Target, a PadR-family transcription regulator from Lactobacillales: MKETQMLKGLLEGCVLALIQQGAGEIYGYELVQRLKASGFTTIVGGTIYPLLQKLEKNQLIKGEMRKSPEGPDRKYFTLTTLGEQSLADFQRQWREMEGKVNRLLGGNEA

Starting binder, an 81-residue minibinder: SPPSSKEEELAILELLLRRAKLLAGESPEARRFYERMQRAFERIRRAGAEGASEEDFFEALDAFYDLVEAAQREAARRRRQ

Structure prediction before any mutation:
Amino acid sequence: MKETQMLKGLLEGCVLALIQQGAGEIYGYELVQRLKASGFTTIVGGTIYPLLQKLEKNQLIKGEMRKSPEGPDRKYFTLTTLGEQSLADFQRQWREMEGKVNRLLGGNEA
Amino acid sequence: SPPSSKEEELAILELLLRRAKLLAGESPEARRFYERMQRAFERIRRAGAEGASEEDFFEALDAFYDLVEAAQREAARRRRQ
């Protein structure tokens, strides 16, 4: 199984977490770079930008175009109230899933 | 051997640009978006060939995807009319 197939169900939660951590100062290029820095080195913009469009369409994030003094205008992202709730649900579900999987794989971390 | 991250990005942009070209005849707006995307793509390809920094390459990539989103919004607006 390829990493990207395993990641498919988790990537939405990871992106929401990065947008929350960005506190209104994060845009698509930085998301890609932060995912790579976290070890997802095969992530490309072709995966992330459509995901951002989906999250915005589903009202989990809000994008705002801002002028940049050093380059092109950029779309910056923040979580909506629904996005914050979705992230909290994901974090809880992940902790539960991690515990179950670790138990079966012989790990003892919850 | 698998393509580099930049090669994968460029391949995706080429597919998007070909689709935009096919749609360019549908309206003056679609043609204008295609022309802007064509110029943005050429900047990205040239930057990659000239060894631009990863930051410069991905900044240009970010701008390209903003054009794609704008084009998609305009197309959706036209379909609702």

The site of interest on the target includes Tyr29, Val32, Gln33, Lys36, Gly45, Gly46, Tyr49, Pro50 and Gln53 in helices; Arg74, Lys75 and Phe77 in strands; and Tyr27, Ile43, Val44 and Pro72 in loops. All structures and binding changes here come from a computer model's assessment of predicted interfaces, not from measurement.

Every mutation is in the binder, and each mutant is compared with the parent sequence, the best design so far. At first this is the starting binder, which the model cannot place reliably on the target.

The first mutant changes aspartate 62 to glutamine and tyrosine 65 to glutamine, both in helix 3, where neither has a known contact. How well is it predicted to bind?

Result: Probably less well than the parent. It gives up a charge and an aromatic ring, but with no dependable placement, neither loss can be blamed.

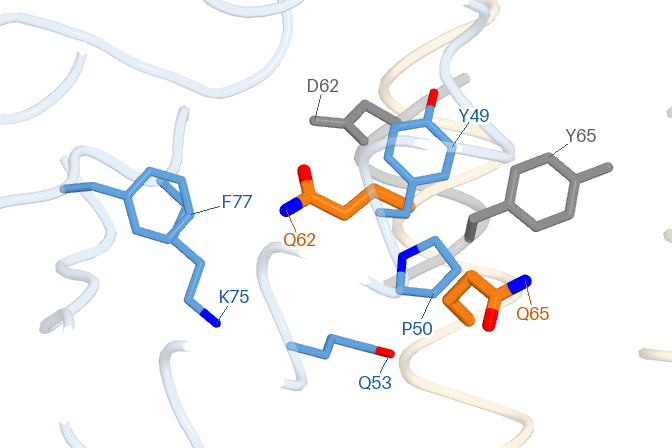
Aspartate 62 and tyrosine 65 to glutamine near target Tyr49, Pro50 and Gln53, with the old binder overlaid on the new pose, old side chains gray, new ones orange and target residues blue. Throughout, dashed lines are the polar contacts of just the one model drawn; the text counts only contacts that most of the models share.

Glutamate 55 to leucine and aspartate 62 to asparagine remove two acids from helix 3, neither with an established partner. True or false: predicted binding falls below the parent's.

Result: True, it is expected to bind less well. Its position on the target is still uncertain, so contacts offer no explanation.

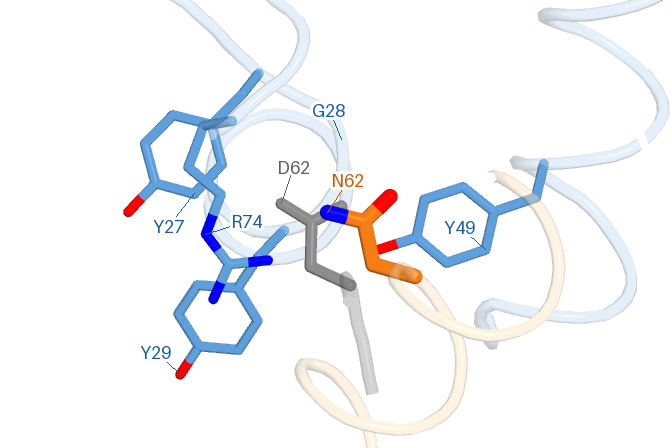
Aspartate 62 to asparagine, with target Tyr27, Tyr29, Tyr49 and Arg74.

If glutamate 54 to threonine and glutamate 69 to arginine were made in the same unplaced helix, would you expect a stronger or weaker binder?

Result: Weaker, by prediction. Helix 3 becomes less negative, and no clear binding mode emerges.

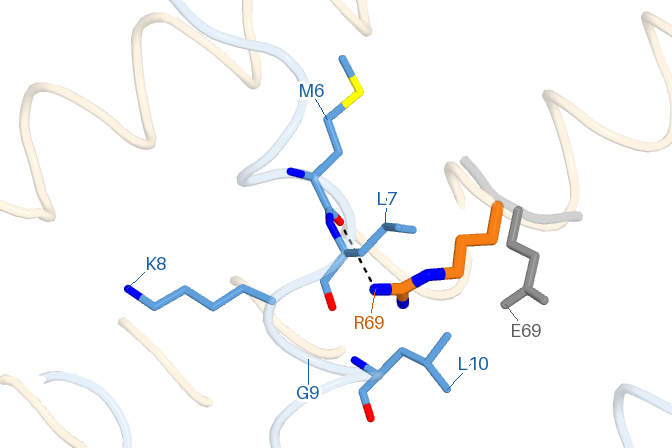
Glutamate 69 to arginine, with the old binder overlaid on the new pose and target residues Met6 to Leu10.

After glutamate 69 to arginine alone, how well is the binder expected to bind?

Result: Probably less well than before. This charge reversal is unfavorable even by itself, though no reliable structure shows why.

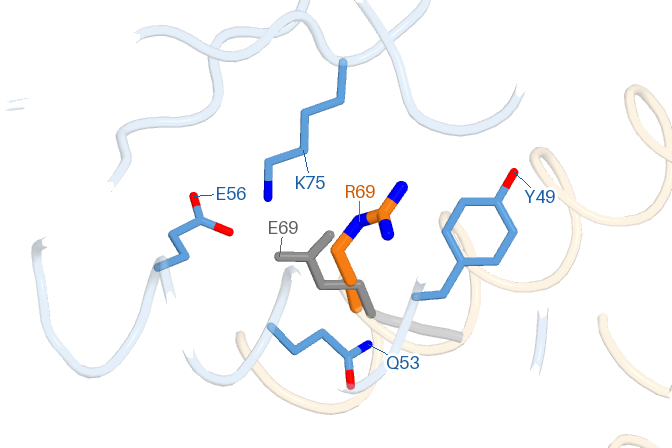
Glutamate 69 to arginine, with target Tyr49, Gln53, Glu56 and Lys75.

Glu9 lies in the binder's helix 1 and has no assignable contacts. True or false: with glutamate 9 to arginine, the binder is no longer predicted to match the parent.

Result: True, modelled binding is weaker. A long, positive side chain here does not settle the binder onto the target.

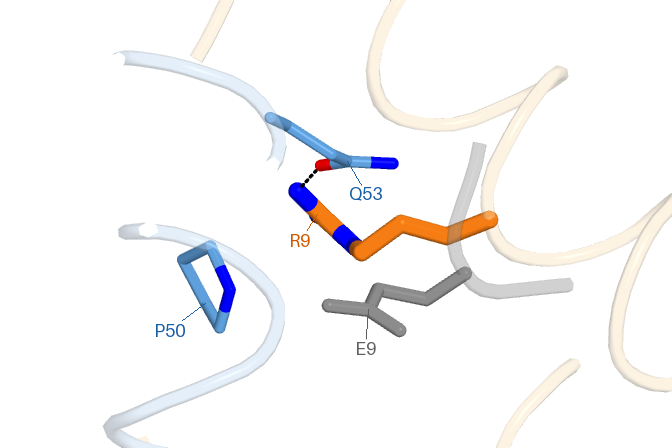
Glutamate 9 to arginine, with the old binder overlaid on the new pose and target Pro50 and Gln53.

Would serine 5 to lysine in helix 1, together with glutamate 55 to leucine, make a stronger or weaker binder? Neither old residue has a known partner.

Result: Weaker, the model predicts, and again the placement is unresolved. Both mutants carrying Leu55 fare worse, but each has a second mutation that could be responsible.

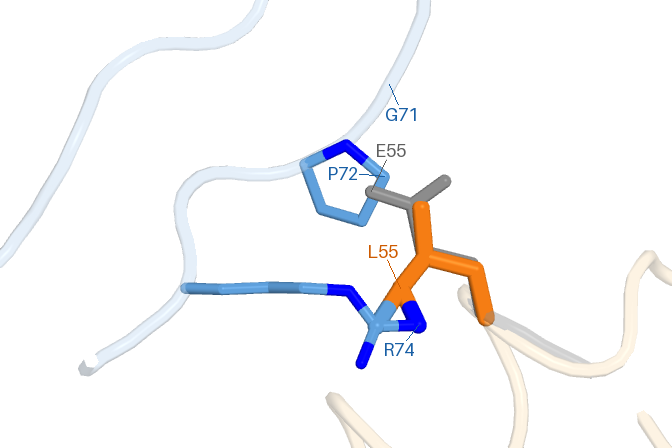
Glutamate 55 to leucine, with the old binder overlaid on the new pose and target Gly71, Pro72 and Arg74.

How well is the binder predicted to bind after glutamate 9 to lysine, another substitution at that unplaced position?

Result: Probably less well than before, with no trustworthy pose. Lysine and arginine both do worse than glutamate, suggesting that positive charge is unwelcome here.

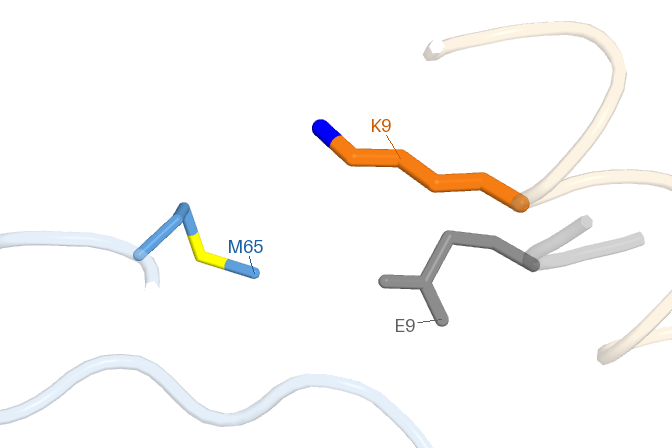
Glutamate 9 to lysine, with the old binder overlaid on the new pose and target Met65.

Glutamate 9 to aspartate shortens one acid, and glutamate 69 to glutamine neutralizes another; neither has defined contacts in the parent. True or false: predicted binding declines.

Result: False; it is predicted to bind far better, and this mutant becomes the parent. The binder now has a definite pose. Asp9 rests against target Val44 and Gly45 and hydrogen bonds to the backbone of Gly45 and Gly46, while Gln69 lies against target Gln53.

Glycines leave the backbone exposed, and a short carboxylate is well suited to accepting hydrogen bonds from backbone NH groups. That makes Asp9 a plausible anchor, although the two mutations arrive together and the credit cannot be divided.

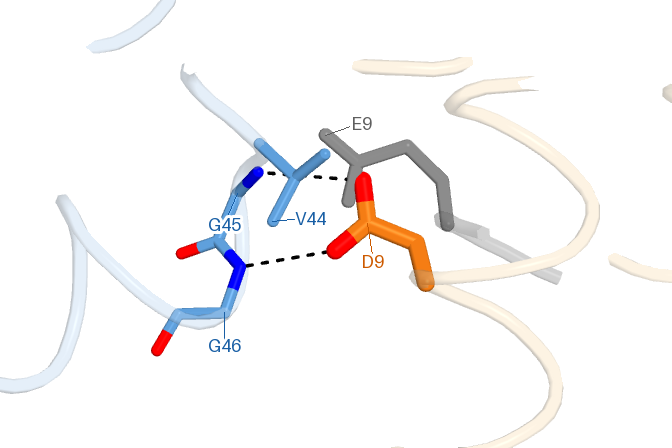
Glutamate 9 to aspartate, with target Val44, Gly45 and Gly46.

Leu22, in the binder's helix 1, has no lasting contact with the target. Would leucine 22 to arginine give a stronger or weaker binder?

Result: Neither; predicted binding is comparable, and the parent is kept. Arg22 also stays clear of the target, which probably explains why so different a side chain matters so little.

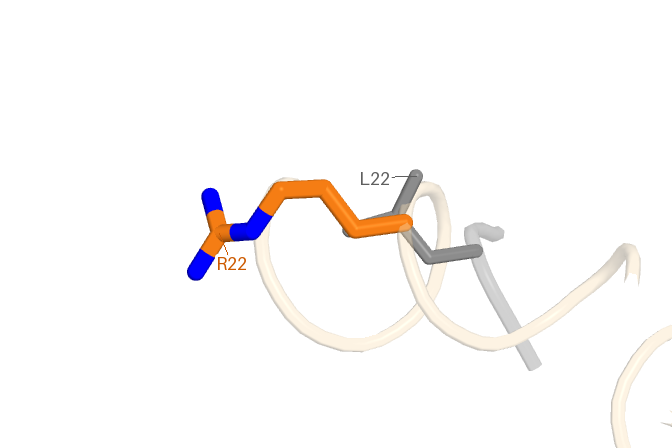
Leucine 22 to arginine, with no target residue near enough to draw.

The binder's Asp9 bonds to the backbone of the target's glycine pair, and Gln69 touches target Gln53. After aspartate 9 to serine and glutamine 69 to arginine, how well is it expected to bind?

Result: Probably far less well than before, and the defined pose disappears. Serine lacks aspartate's charge and second oxygen, so it may hold the backbone poorly. Arg69 was already unfavorable in the starting binder, however, so either mutation or both could be at fault.

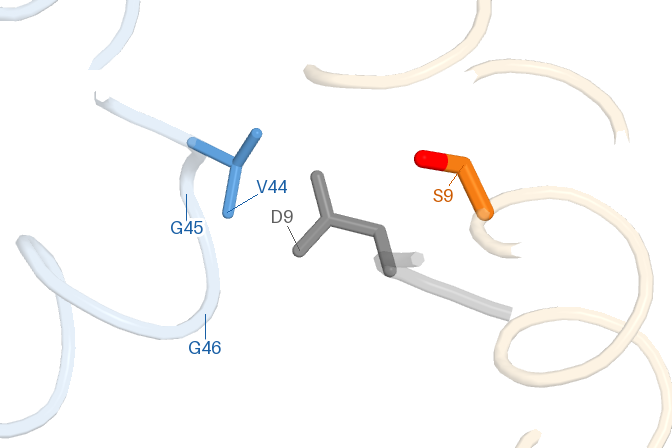
Aspartate 9 to serine, with target Val44, Gly45 and Gly46.

The binder's Ser5 only grazes target Val44, while Glu59 touches target Pro72 and forms a salt bridge with Arg74. True or false: serine 5 to aspartate with glutamate 59 to aspartate lowers predicted binding.

Result: False; modelled binding improves, and both mutations join the parent sequence. Asp5 sits against target Val44 and forms a salt bridge with Lys36, while Asp59 keeps the contacts glutamate made. The added charge pair is the likelier source of the gain, but neither mutation is tested alone.

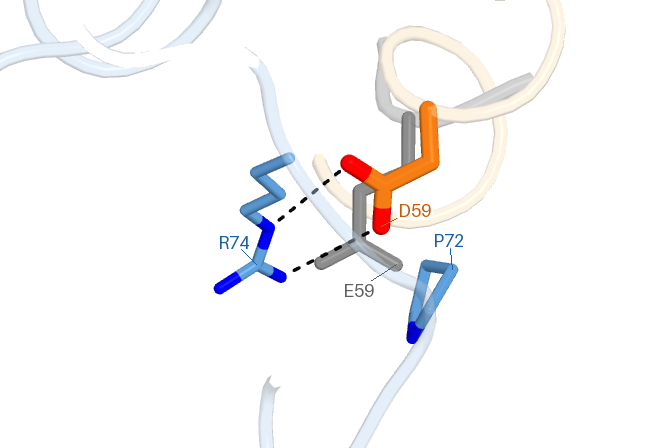
Glutamate 59 to aspartate, with target Pro72 and Arg74.

The binder's Asp62 lies against target Tyr49. If aspartate 62 to glutamate were made, would you expect a stronger or weaker binder?

Result: Stronger, by prediction, and Glu62 is carried forward. It still touches Tyr49, and the differences appear elsewhere. The binder's Glu54 gains a hydrogen bond to target Tyr29, Glu55 meets target Tyr27, and Tyr65 reaches target Gly46, while Asp59 loses touch with target Pro72. The extra methylene may let helix 3 seat better while keeping its charge.

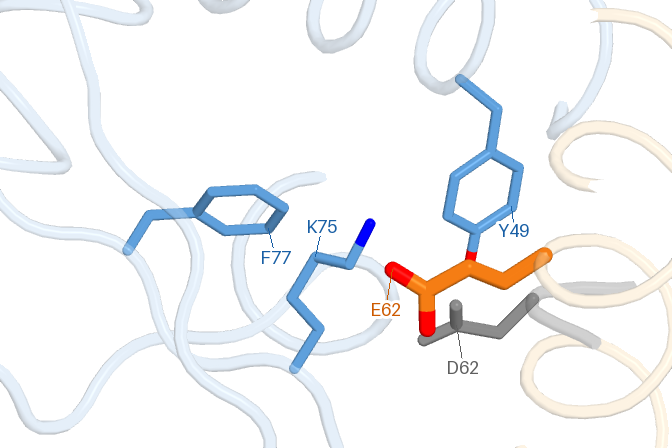
Aspartate 62 to glutamate, with target Tyr49, Lys75 and Phe77.

In helix 3, Ala60 makes no regular target contact, while Tyr65 covers target Gly46, Tyr49 and Pro50 and hydrogen bonds through its own backbone to Gln53. How well is the binder predicted to bind after alanine 60 to tyrosine and tyrosine 65 to phenylalanine?

Result: Probably far less well than before, and the model can no longer place it. Phe65 loses only a hydroxyl, whereas Tyr60 adds a large ring that might disturb the binder's own packing. This mutant alone cannot distinguish the two effects.

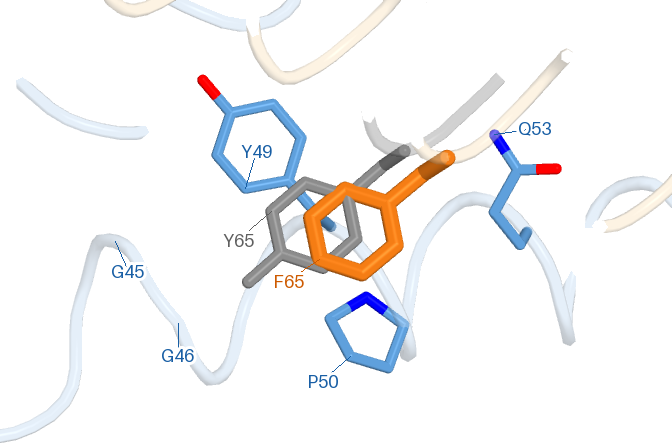
Tyrosine 65 to phenylalanine, with target Gly45, Gly46, Tyr49, Pro50 and Gln53.

The binder's Glu54 leans on target Tyr29 and hydrogen bonds to it. True or false: with glutamate 54 to leucine, the binder is no longer expected to bind as well as the parent.

Result: True, predicted binding is much weaker. Leu54 still touches Tyr29, but its side chain cannot hydrogen bond, and the binder's Phe58 loses contact with target Gly45. Nonpolar contact is apparently no substitute for the polar, charged group here.

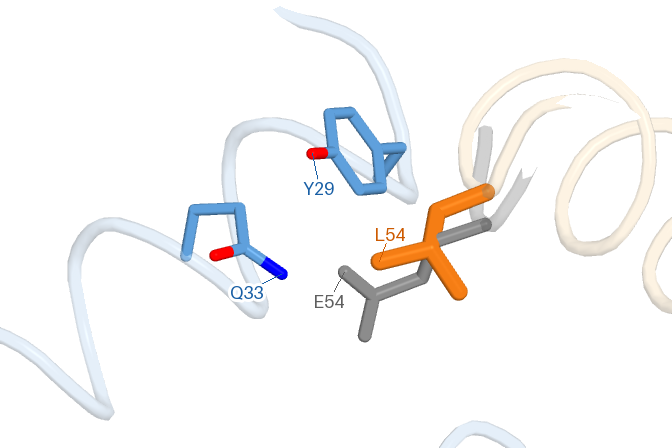
Glutamate 54 to leucine, with target Tyr29 and Gln33.

The binder's Tyr65 spans target Gly46, Tyr49 and Pro50, and both it and Gln69 engage target Gln53. Would tyrosine 65 to valine with glutamine 69 to phenylalanine make a stronger or weaker binder?

Result: Weaker in the model. Val65 keeps Tyr49 and Pro50 but loses Gly46 and the bond to Gln53, while Phe69 touches Pro50 and Gln53. The binder's Ile12 and Leu61 now reach the target's glycines, and Asp66 bonds to Gln53. However, Asp9 stops packing against target Gly45, and Glu55 against target Tyr27 and Arg74. Moving the ring one turn along the helix seems to shift the binder into a poorer fit.

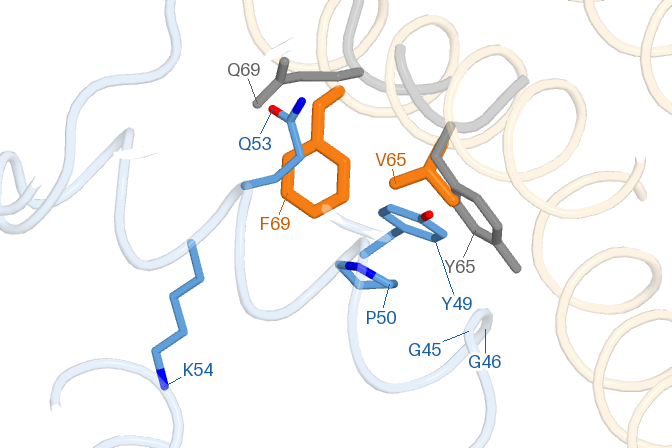
Tyrosine 65 to valine and glutamine 69 to phenylalanine, with target Gly46, Tyr49, Pro50 and Gln53.

The binder's Phe58 nestles among target Tyr29, Val32, Gly45 and Tyr49, with its backbone bonded to Tyr49; Ala60 has no steady partner. After phenylalanine 58 to histidine and alanine 60 to tyrosine, how well is the binder expected to bind?

Result: Probably far less well than before, with no reliable pose. Both mutants containing Tyr60 lose their placement, which casts suspicion on it, although His58 also alters a central contact.

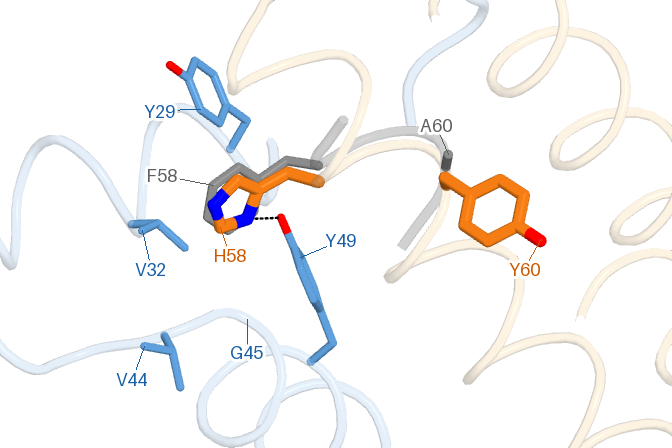
Phenylalanine 58 to histidine and alanine 60 to tyrosine, with target Tyr29, Val32, Val44, Gly45 and Tyr49.

True or false: phenylalanine 58 to histidine alone, in that same pocket, leaves the binder predicted to bind less well than the parent.

Result: False; it is expected to bind about as well, and the parent keeps Phe58. His58 contacts target Tyr29, Val32 and Tyr49 and hydrogen bonds to Tyr49. Its contact with Gly45 lapses, as does the salt bridge from the binder's Asp66 to target Lys75. The pocket seems to accept either flat ring, which points to Tyr60 as the cause of the previous mutant's collapse.

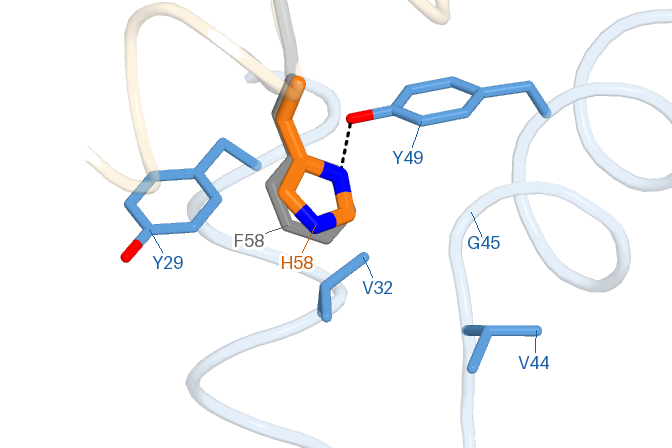
Phenylalanine 58 to histidine, with target Tyr29, Val32, Val44, Gly45 and Tyr49.

The best design overall carries serine 5 to aspartate, glutamate 9 to aspartate, glutamate 59 to aspartate, aspartate 62 to glutamate and glutamate 69 to glutamine. It has a confidently modelled interface and is predicted to bind far better than the starting binder.

Final binder: SPPSDKEEDLAILELLLRRAKLLAGESPEARRFYERMQRAFERIRRAGAEGASEEDFFDALEAFYDLVQAAQREAARRRRQ

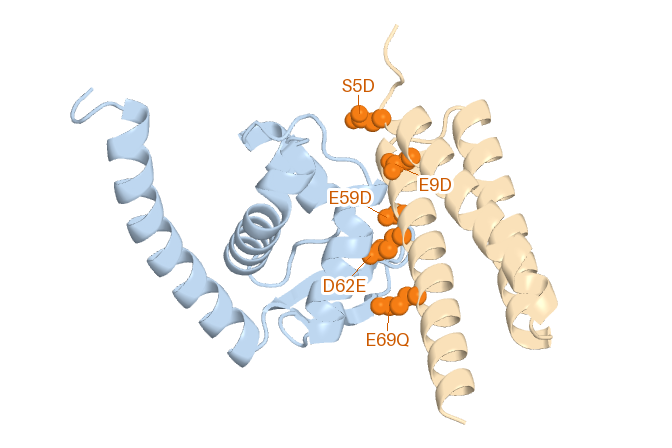
The whole final complex, with the target pale blue, the binder pale orange and side chains that differ from the start as orange spheres.

For this target, the predictions favor aromatic packing bordered by acidic side chains. On the binder's helix 1, Asp9 meets the backbone of target Gly45 and Gly46, Asp5 pairs with target Lys36, and both join Glu8 against target Val44.

On helix 3, they favor a ring at position 58, phenylalanine or histidine, between target Tyr29 and Tyr49, and Tyr65 over target Gly46, Tyr49 and Pro50. The binder's Leu61 and Glu62 also lie against Tyr49, with glutamate preferred to aspartate at 62. Around them, Glu54 hydrogen bonds to target Tyr29, Glu55 engages target Tyr27, Tyr29 and Arg74, Asp59 pairs with target Arg74, Asp66 pairs with target Lys75, and neutral Gln69 rests on target Gln53.

The predictions argue against positive charge at binder positions 9 and 69, leucine in place of Glu54, moving the ring from 65 to 69, and a bulky residue such as tyrosine at 60, even though Ala60 makes no steady contact with the target.